# Fitting a helical minibinder to free methionine-R-sulfoxide reductase

This site on bacterial free methionine-R-sulfoxide reductase posed a problem of mixed chemistry. One helix offered a small nonpolar patch of proline and alanine, bordered by glutamates and by loops with exposed backbone. A binder had to cover that patch while accommodating polar groups otherwise satisfied by water.

Target sequence: MAEELHISQTATRAEKYESLIPQIEALTSGEPDLYANLANTAAALRQAFGFFWVGFYLVKGEELVLGPFQGPIACTRIRRGKGVCGASWERRESILVPDVDQFPGHIACSSASRSEVVVPGFKGDEVALVLDVDSDQLNDFSDTDQHYLEQLMRVVEKWF

Starting 92-residue binder: QNELLFSSAQRMEIYAALLRVIDEMDALDRKYLPLITSEDDRQEVWEKRQEGKSEFLRLFGQSPDPQKVIDFLEKTKEEYKKLLQELAAKNQ

Modelled complex:
Amino acid sequence: MAEELHISQTATRAEKYESLIPQIEALTSGEPDLYANLANTAAALRQAFGFFWVGFYLVKGEELVLGPFQGPIACTRIRRGKGVCGASWERRESILVPDVDQFPGHIACSSASRSEVVVPGFKGDEVALVLDVDSDQLNDFSDTDQHYLEQLMRVVEKWF
Amino acid sequence: QNELLFSSAQRMEIYAALLRVIDEMDALDRKYLPLITSEDDRQEVWEKRQEGKSEFLRLFGQSPDPQKVIDFLEKTKEEYKKLLQELAAKNQ
Repeated sequence: MAEELHISQTATRAEKYESLIPQIEALTSGEPDLYANLANTAAALRQAFGFFWVGFYLVKGEELVLGPFQGPIACTRIRRGKGVCGASWERRESILVPDVDQFPGHIACSSASRSEVVVPGFKGDEVALVLDVDSDQLNDFSDTDQHYLEQLMRVVEKWF
Repeated sequence: QNELLFSSAQRMEIYAALLRVIDEMDALDRKYLPLITSEDDRQEVWEKRQEGKSEFLRLFGQSPDPQKVIDFLEKTKEEYKKLLQELAAKNQ
């Protein structure tokens, strides 16, 4: 595919998400492969926002296992309840972390990460994966990011 | 505003149309793809669907008229349906 996303760099954060989500929907439609779609979704988020790290962890047994991502090398496995990703899985809810150094049990897979948002995705009643987004700046995510990333996860959930 | 072609309401309208067309094309896949067994014919179906995605992204990024994007979505779905029906009929 030789497609380009069309995201205004002067738009508000909310407007960027509102423009991006239909484009991700179109981009991933008709593609049956889960990992291809997750990879392009991470790439689309990286392209639109320049996130320091954005990617997926998939539930496999008692662990989250690293899926497609953009950014520096990351932890490959995270136990349930450990770190922000493991907590999101265990609590079955999104977690917004303004300062990772203040999150009990934070796993520092990258020393440059300063703030983070994690959003779970479901297959039926069970968490199937989490979307993890990290910034190298404090307090880089807000309820706006959580809201729209949750909306995006409804698209992602269709692939399970 | 020249970088944002559409209002929030217009984007929601386009997105609703996109979702409907995707659902319809997925239903067409379920009905007709099992009847289309030739590798070349399967490739043609795949390419037609990729062409529709490519043009949607171009129009969404470049067209100032939301109705033109919506009309394209309906047209590409009808062309896709016709292609699937034609290729499925080759095995009759």

All structures and binding outcomes here were computed, not measured. Each variant was compared with the reference, the best design up to that point, and its replacements were carried forward only where stated.

## E3L and W46R

Binder Glu3 grazed target Ser8 and Thr10, while Trp46, in the binder's second helix, rested against target Glu31. With E3L and W46R, predicted engagement of the target waned sharply.

Leu3 still brushed target Ser8, but Arg46 found no lasting partner despite the nearby carboxylate. Lost indole packing was the likelier cause, although the replacements were not tested separately.

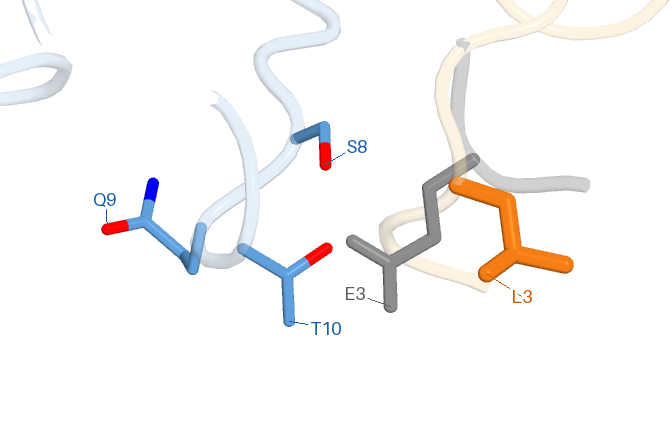
E3L, with the old side chain in gray, the new one in orange and target Ser8, Gln9 and Thr10 in blue. These views use one predicted model apiece and draw its polar contacts as dashes; the discussion ignores those that don't recur across predictions.

## Y15H and G61V

Tyr15, in the binder's first helix, lay across target Ile21, Pro22 and Glu25 and hydrogen-bonded to that glutamate. Gly61, in the second helix, just reached target His6. The Y15H and G61V variant was expected to bind far more weakly than the reference.

His15 kept the hydrogen bond but lost target Ile21, and Val61 pressed against target His6. Either the shorter reach of histidine or crowding by valine could have been responsible.

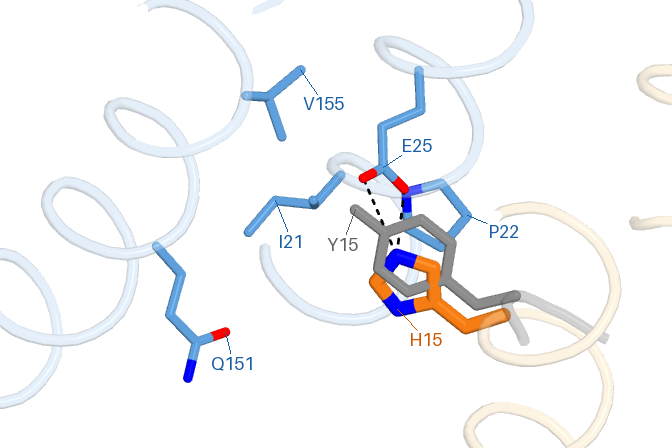
Y15H beside target Ile21, Pro22 and Glu25.

## E3K, L18Y and F60M

Binder Glu3 was peripheral, whereas Leu18 covered target Pro22, Glu25 and Ala26, and binder Phe60 met target Pro22 and Gln23. Against the reference, the prediction for E3K, L18Y and F60M came out far worse.

The binder could no longer be placed reliably. A bulky tyrosine and a flexible methionine may have spoiled the close fit around target Pro22.

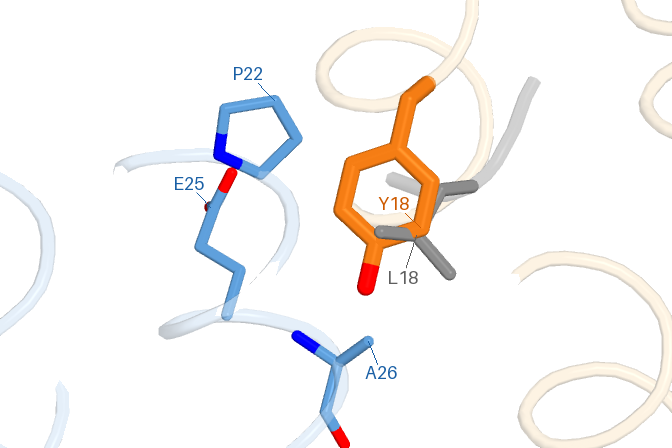
L18Y with target Pro22, Glu25 and Ala26.

## R49W and T76N

Arg49, in the binder's second helix, leaned on target Gly30, while Thr76 in the third helix had no regular contact. The binder bearing R49W and T76N was predicted to stick better, and it became the reference.

Trp49 lay over target Ser29 and Gly30 and hydrogen-bonded to the serine, including its backbone. A flat indole with an NH donor plausibly suited this exposed loop. Asn76 stayed out of the interface, though an indirect contribution could not be excluded.

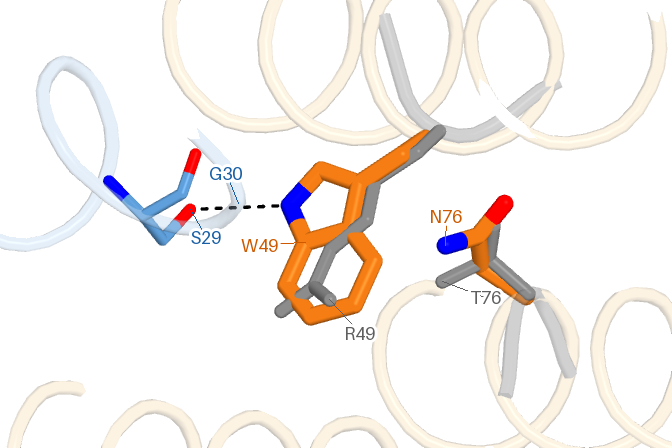
R49W and T76N, with target Ser29 and Gly30.

## N2L and Y15A

Binder Asn2 made a backbone hydrogen bond with target Ser8, and binder Tyr15 spanned target Ile21, Pro22 and Glu25. Relative to the reference, N2L and Y15A made a much poorer predicted binder.

No convincing binding mode emerged. Alanine could replace neither the packing nor the hydrogen bond of tyrosine, which probably mattered more than the loop change.

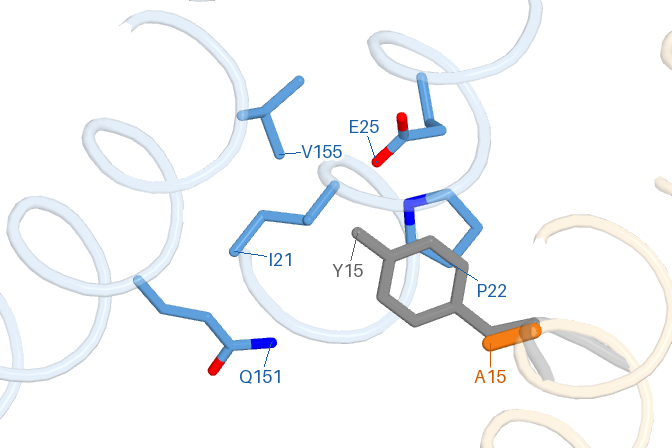
Y15A superimposed on the reference pose, near target Ile21, Pro22 and Glu25.

## M12E, K31E and F60Y

Met12 and Lys31, in the binder's first helix, had no persistent target partners, while Phe60 now contacted target Ser19, Pro22 and Gln23. Together, M12E, K31E and F60Y appeared beneficial to modelled binding, and all were carried forward.

Tyr60 stayed against target Gln23 and hydrogen-bonded to the backbone of target Ser19, although binder Trp49 lost its backbone bond. The added hydroxyl offered the most direct explanation, but the glutamates also changed the binder's charge.

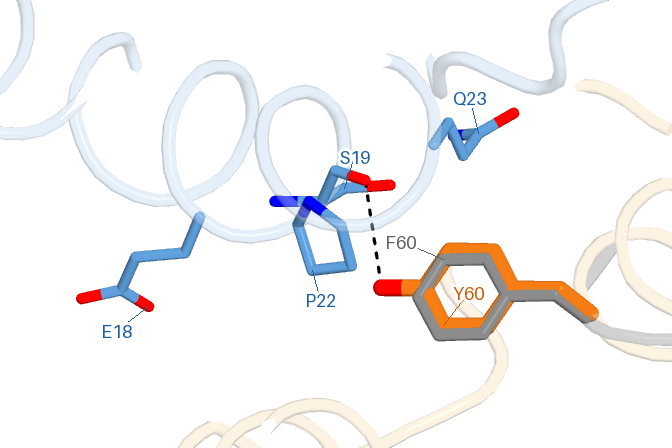
F60Y among target Glu18, Ser19, Pro22 and Gln23.

## E3F and L19Y

Binder Glu3 skimmed target Ser8, and first-helix Leu19 sat against target Glu25. Computed engagement fell steeply with E3F and L19Y.

Phe3 remained marginal, Tyr19 met target Lys158 instead, and binder Leu18 also lost target Glu25. Poorer packing around that glutamate may have outweighed contacts gained elsewhere.

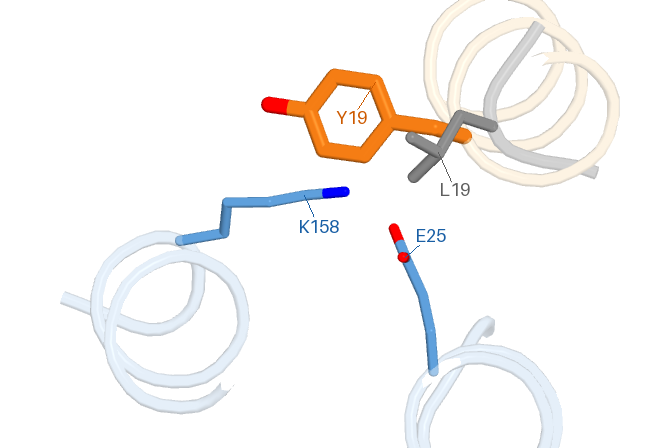
L19Y with target Glu25 and Lys158.

## Q1Y, S8L and G61I

Binder Ser8, in the first helix, hydrogen-bonded to target Glu18, while binder Gln1 and Gly61 lightly touched target Ile7 and His6, respectively. The Q1Y, S8L and G61I variant was expected to bind much more weakly than the reference.

Tyr1 found no partner, Leu8 lost the hydrogen bond, and Ile61 met target His6, whose backbone bond with binder Leu57 disappeared. As with valine earlier, a branched side chain at position 61 may have wedged the surfaces apart.

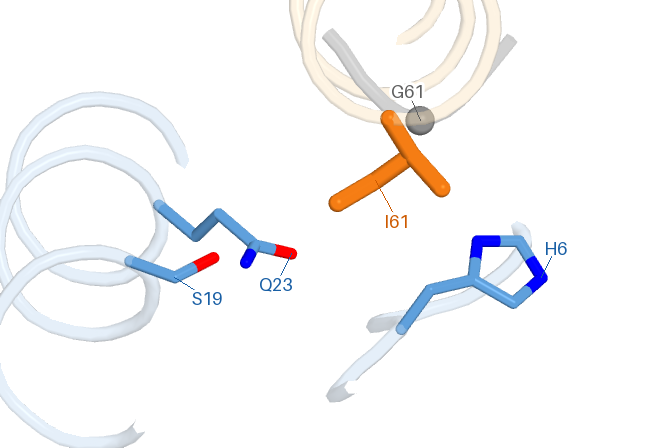
G61I near target His6, Ser19 and Gln23.

## R11K and L57A

Binder Arg11 lay along target Glu18 and Ser19, forming a salt bridge with the former. Second-helix Leu57 nestled against target Glu3 and Gln23. For R11K with L57A, the computed comparison with the reference was far worse.

The complex had no dependable geometry. Alanine probably left a gap, and lysine may have reproduced the arginine contacts poorly.

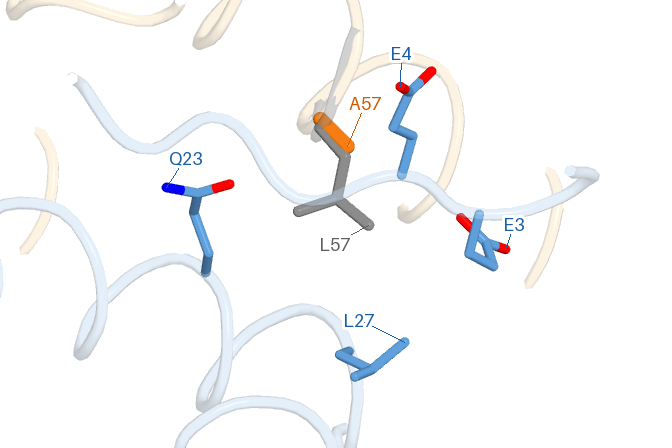
L57A overlaid on the reference pose, with target Glu3, Gln23 and Leu27.

## R58N and Y60L

Binder Arg58 only grazed target His6, whereas binder Tyr60 engaged target Ser19 and Gln23. The binder bearing R58N and Y60L was predicted to stick far less well than the reference.

Its placement became uncertain. Losing both the ring and the hydroxyl at position 60 seemed the likelier cause.

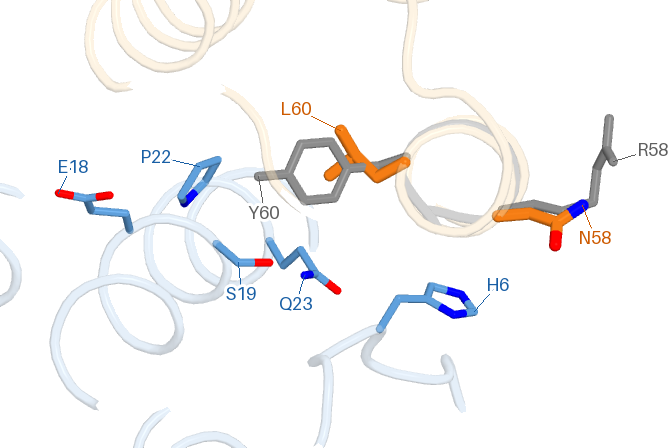
Y60L and R58N, with target His6, Ser19, Pro22 and Gln23.

## Y15D and Y60E

Binder Tyr15 and Tyr60 both lay against the target helix, hydrogen-bonding to its Glu25 and Ser19, respectively. Relative to the reference, Y15D and Y60E gave a far poorer predicted binder.

No reliable arrangement was found. The replacements removed both rings and probably brought repulsion from target Glu18 and Glu25.

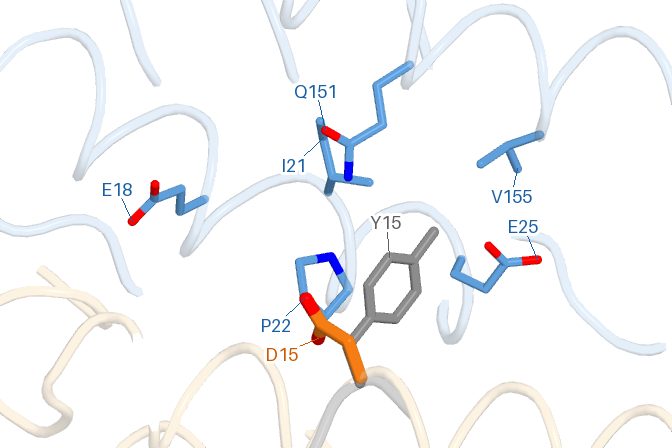
Y15D laid onto the reference pose, near target Glu18, Pro22 and Glu25.

## S8A and L57Q

Binder Ser8 bonded to target Glu18, and binder Leu57 contacted target Glu3, His6 and Gln23. S8A with L57Q appeared detrimental to modelled binding, though less severely than the preceding losses.

Gln57 preserved the leucine's contacts and added a hydrogen bond to target Gln23, while Ala8 could not bond to target Glu18. The new bond apparently failed to repay that loss, or the cost of desolvating an amide.

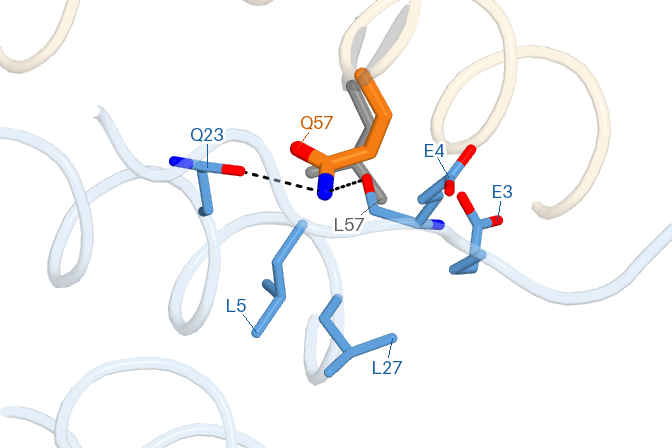
L57Q among target Glu3, Gln23 and Leu27.

## L19W and K53H

Binder Leu19 touched target Glu25. Second-helix Lys53 ran over target Ala26 and Leu27 and donated hydrogen bonds to the target backbone at Leu27 and Ser29. Predicted engagement dropped greatly with L19W and K53H.

The model settled on no clear pose. Histidine probably lacked the reach to serve both carbonyls, and tryptophan, like tyrosine before it, may have been too large at position 19.

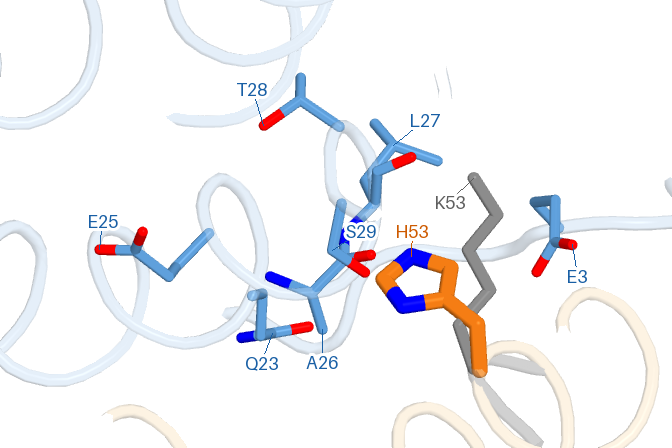
K53H superimposed on the reference pose, with target Ala26, Leu27 and Ser29.

## R11I and Y15R

Binder Arg11 paired with target Glu18, and binder Tyr15 covered target Ile21, Pro22 and Glu25. The R11I and Y15R variant was expected to bind more strongly, and it became the reference.

Ile11 gave up the salt bridge but still lay against target Glu18 and Ser19. Arg15 kept target Pro22 and Glu25 and formed a salt bridge with the latter. Arginine plausibly combined length and positive charge in a way that histidine, alanine and aspartate could not. Contact with target Ile21 was evidently dispensable here, although neither replacement could be credited alone.

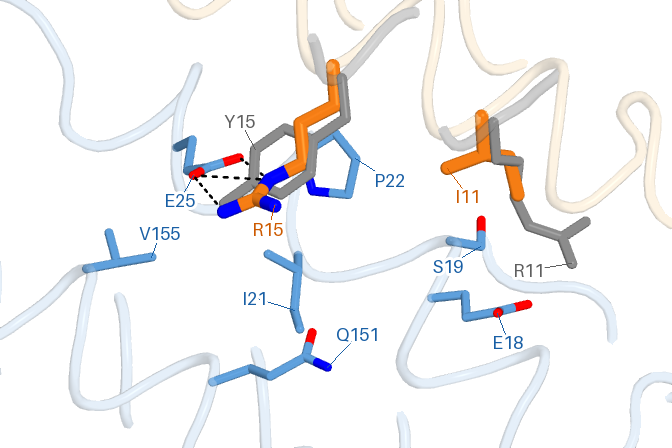
Y15R and R11I, with target Glu18, Ser19, Pro22 and Glu25.

## K53F and Y60S

Binder Lys53 held the target backbone at Leu27 and Ser29, and binder Tyr60 held it at Ser19. Set against the reference, K53F with Y60S was computed to be far worse.

No trustworthy complex resulted. Phenylalanine had no side-chain donor and serine was probably too short, so both anchors may have been lost.

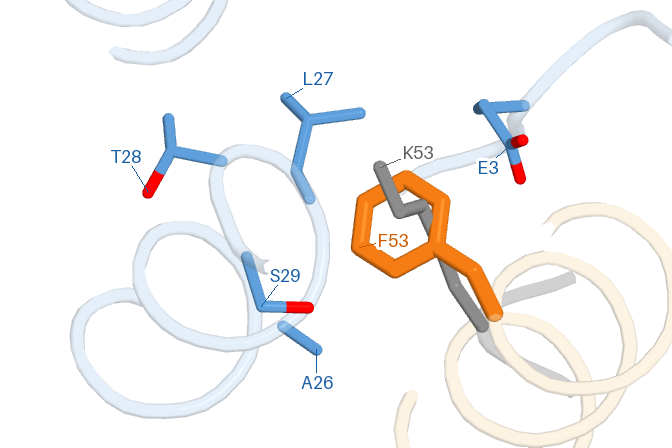
K53F overlaid on the reference pose, near target Glu3, Leu27 and Ser29.

## Q1E and E3Q

In the binder's terminal loop, Gln1 brushed target Thr10, and Glu3 brushed target Ser8 and Thr10. The binder bearing Q1E and E3Q was predicted to stick about as well as the reference, which was retained.

Glu1 had no stable contact, Gln3 remained peripheral, and binder Asn2 gained a backbone hydrogen bond to target Thr10. These loose positions seemed to tolerate polar exchanges.

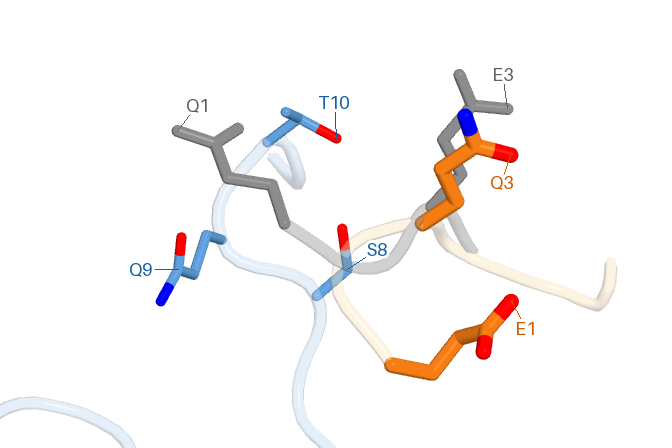
E3Q and Q1E, with target Ser8, Gln9 and Thr10.

## The final design and what the target wants

The best design carried R11I, M12E, Y15R, K31E, R49W, F60Y and T76N, and was predicted to bind far better than the start.

Final sequence: QNELLFSSAQIEEIRAALLRVIDEMDALDREYLPLITSEDDRQEVWEKWQEGKSEFLRLYGQSPDPQKVIDFLEKNKEEYKKLLQELAAKNQ

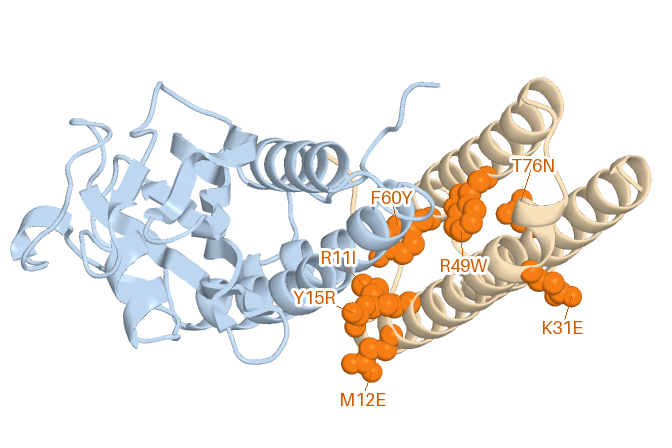
The final complex, with the target in pale blue, the binder in pale orange and side chains that differ from the start as orange spheres.

The predictions favored a nonpolar center, with binder Leu18 and Phe56 covering the target's Pro22 and Ala26 patch, flanked by binder Leu19, Ile22 and Leu57. Around it they favored side chains that both pack and donate hydrogen bonds: Arg15 at target Glu25, Trp49 at target Ser29, Lys53 at the backbone of target Leu27 and Ser29, and Tyr60 at the backbone of target Ser19. At the edges, binder Ser8 supplied a small donor and Leu4 and Trp46 supplied packing, while position 11 needed no charge alongside Arg15.

They disfavored losing the ring at binder position 46 or 60, short or acidic residues at 15, aromatics at 18, 19 or 53, truncation at 57, and branched residues at 61. Because every variant combined replacements, each of these positional preferences remained an inference.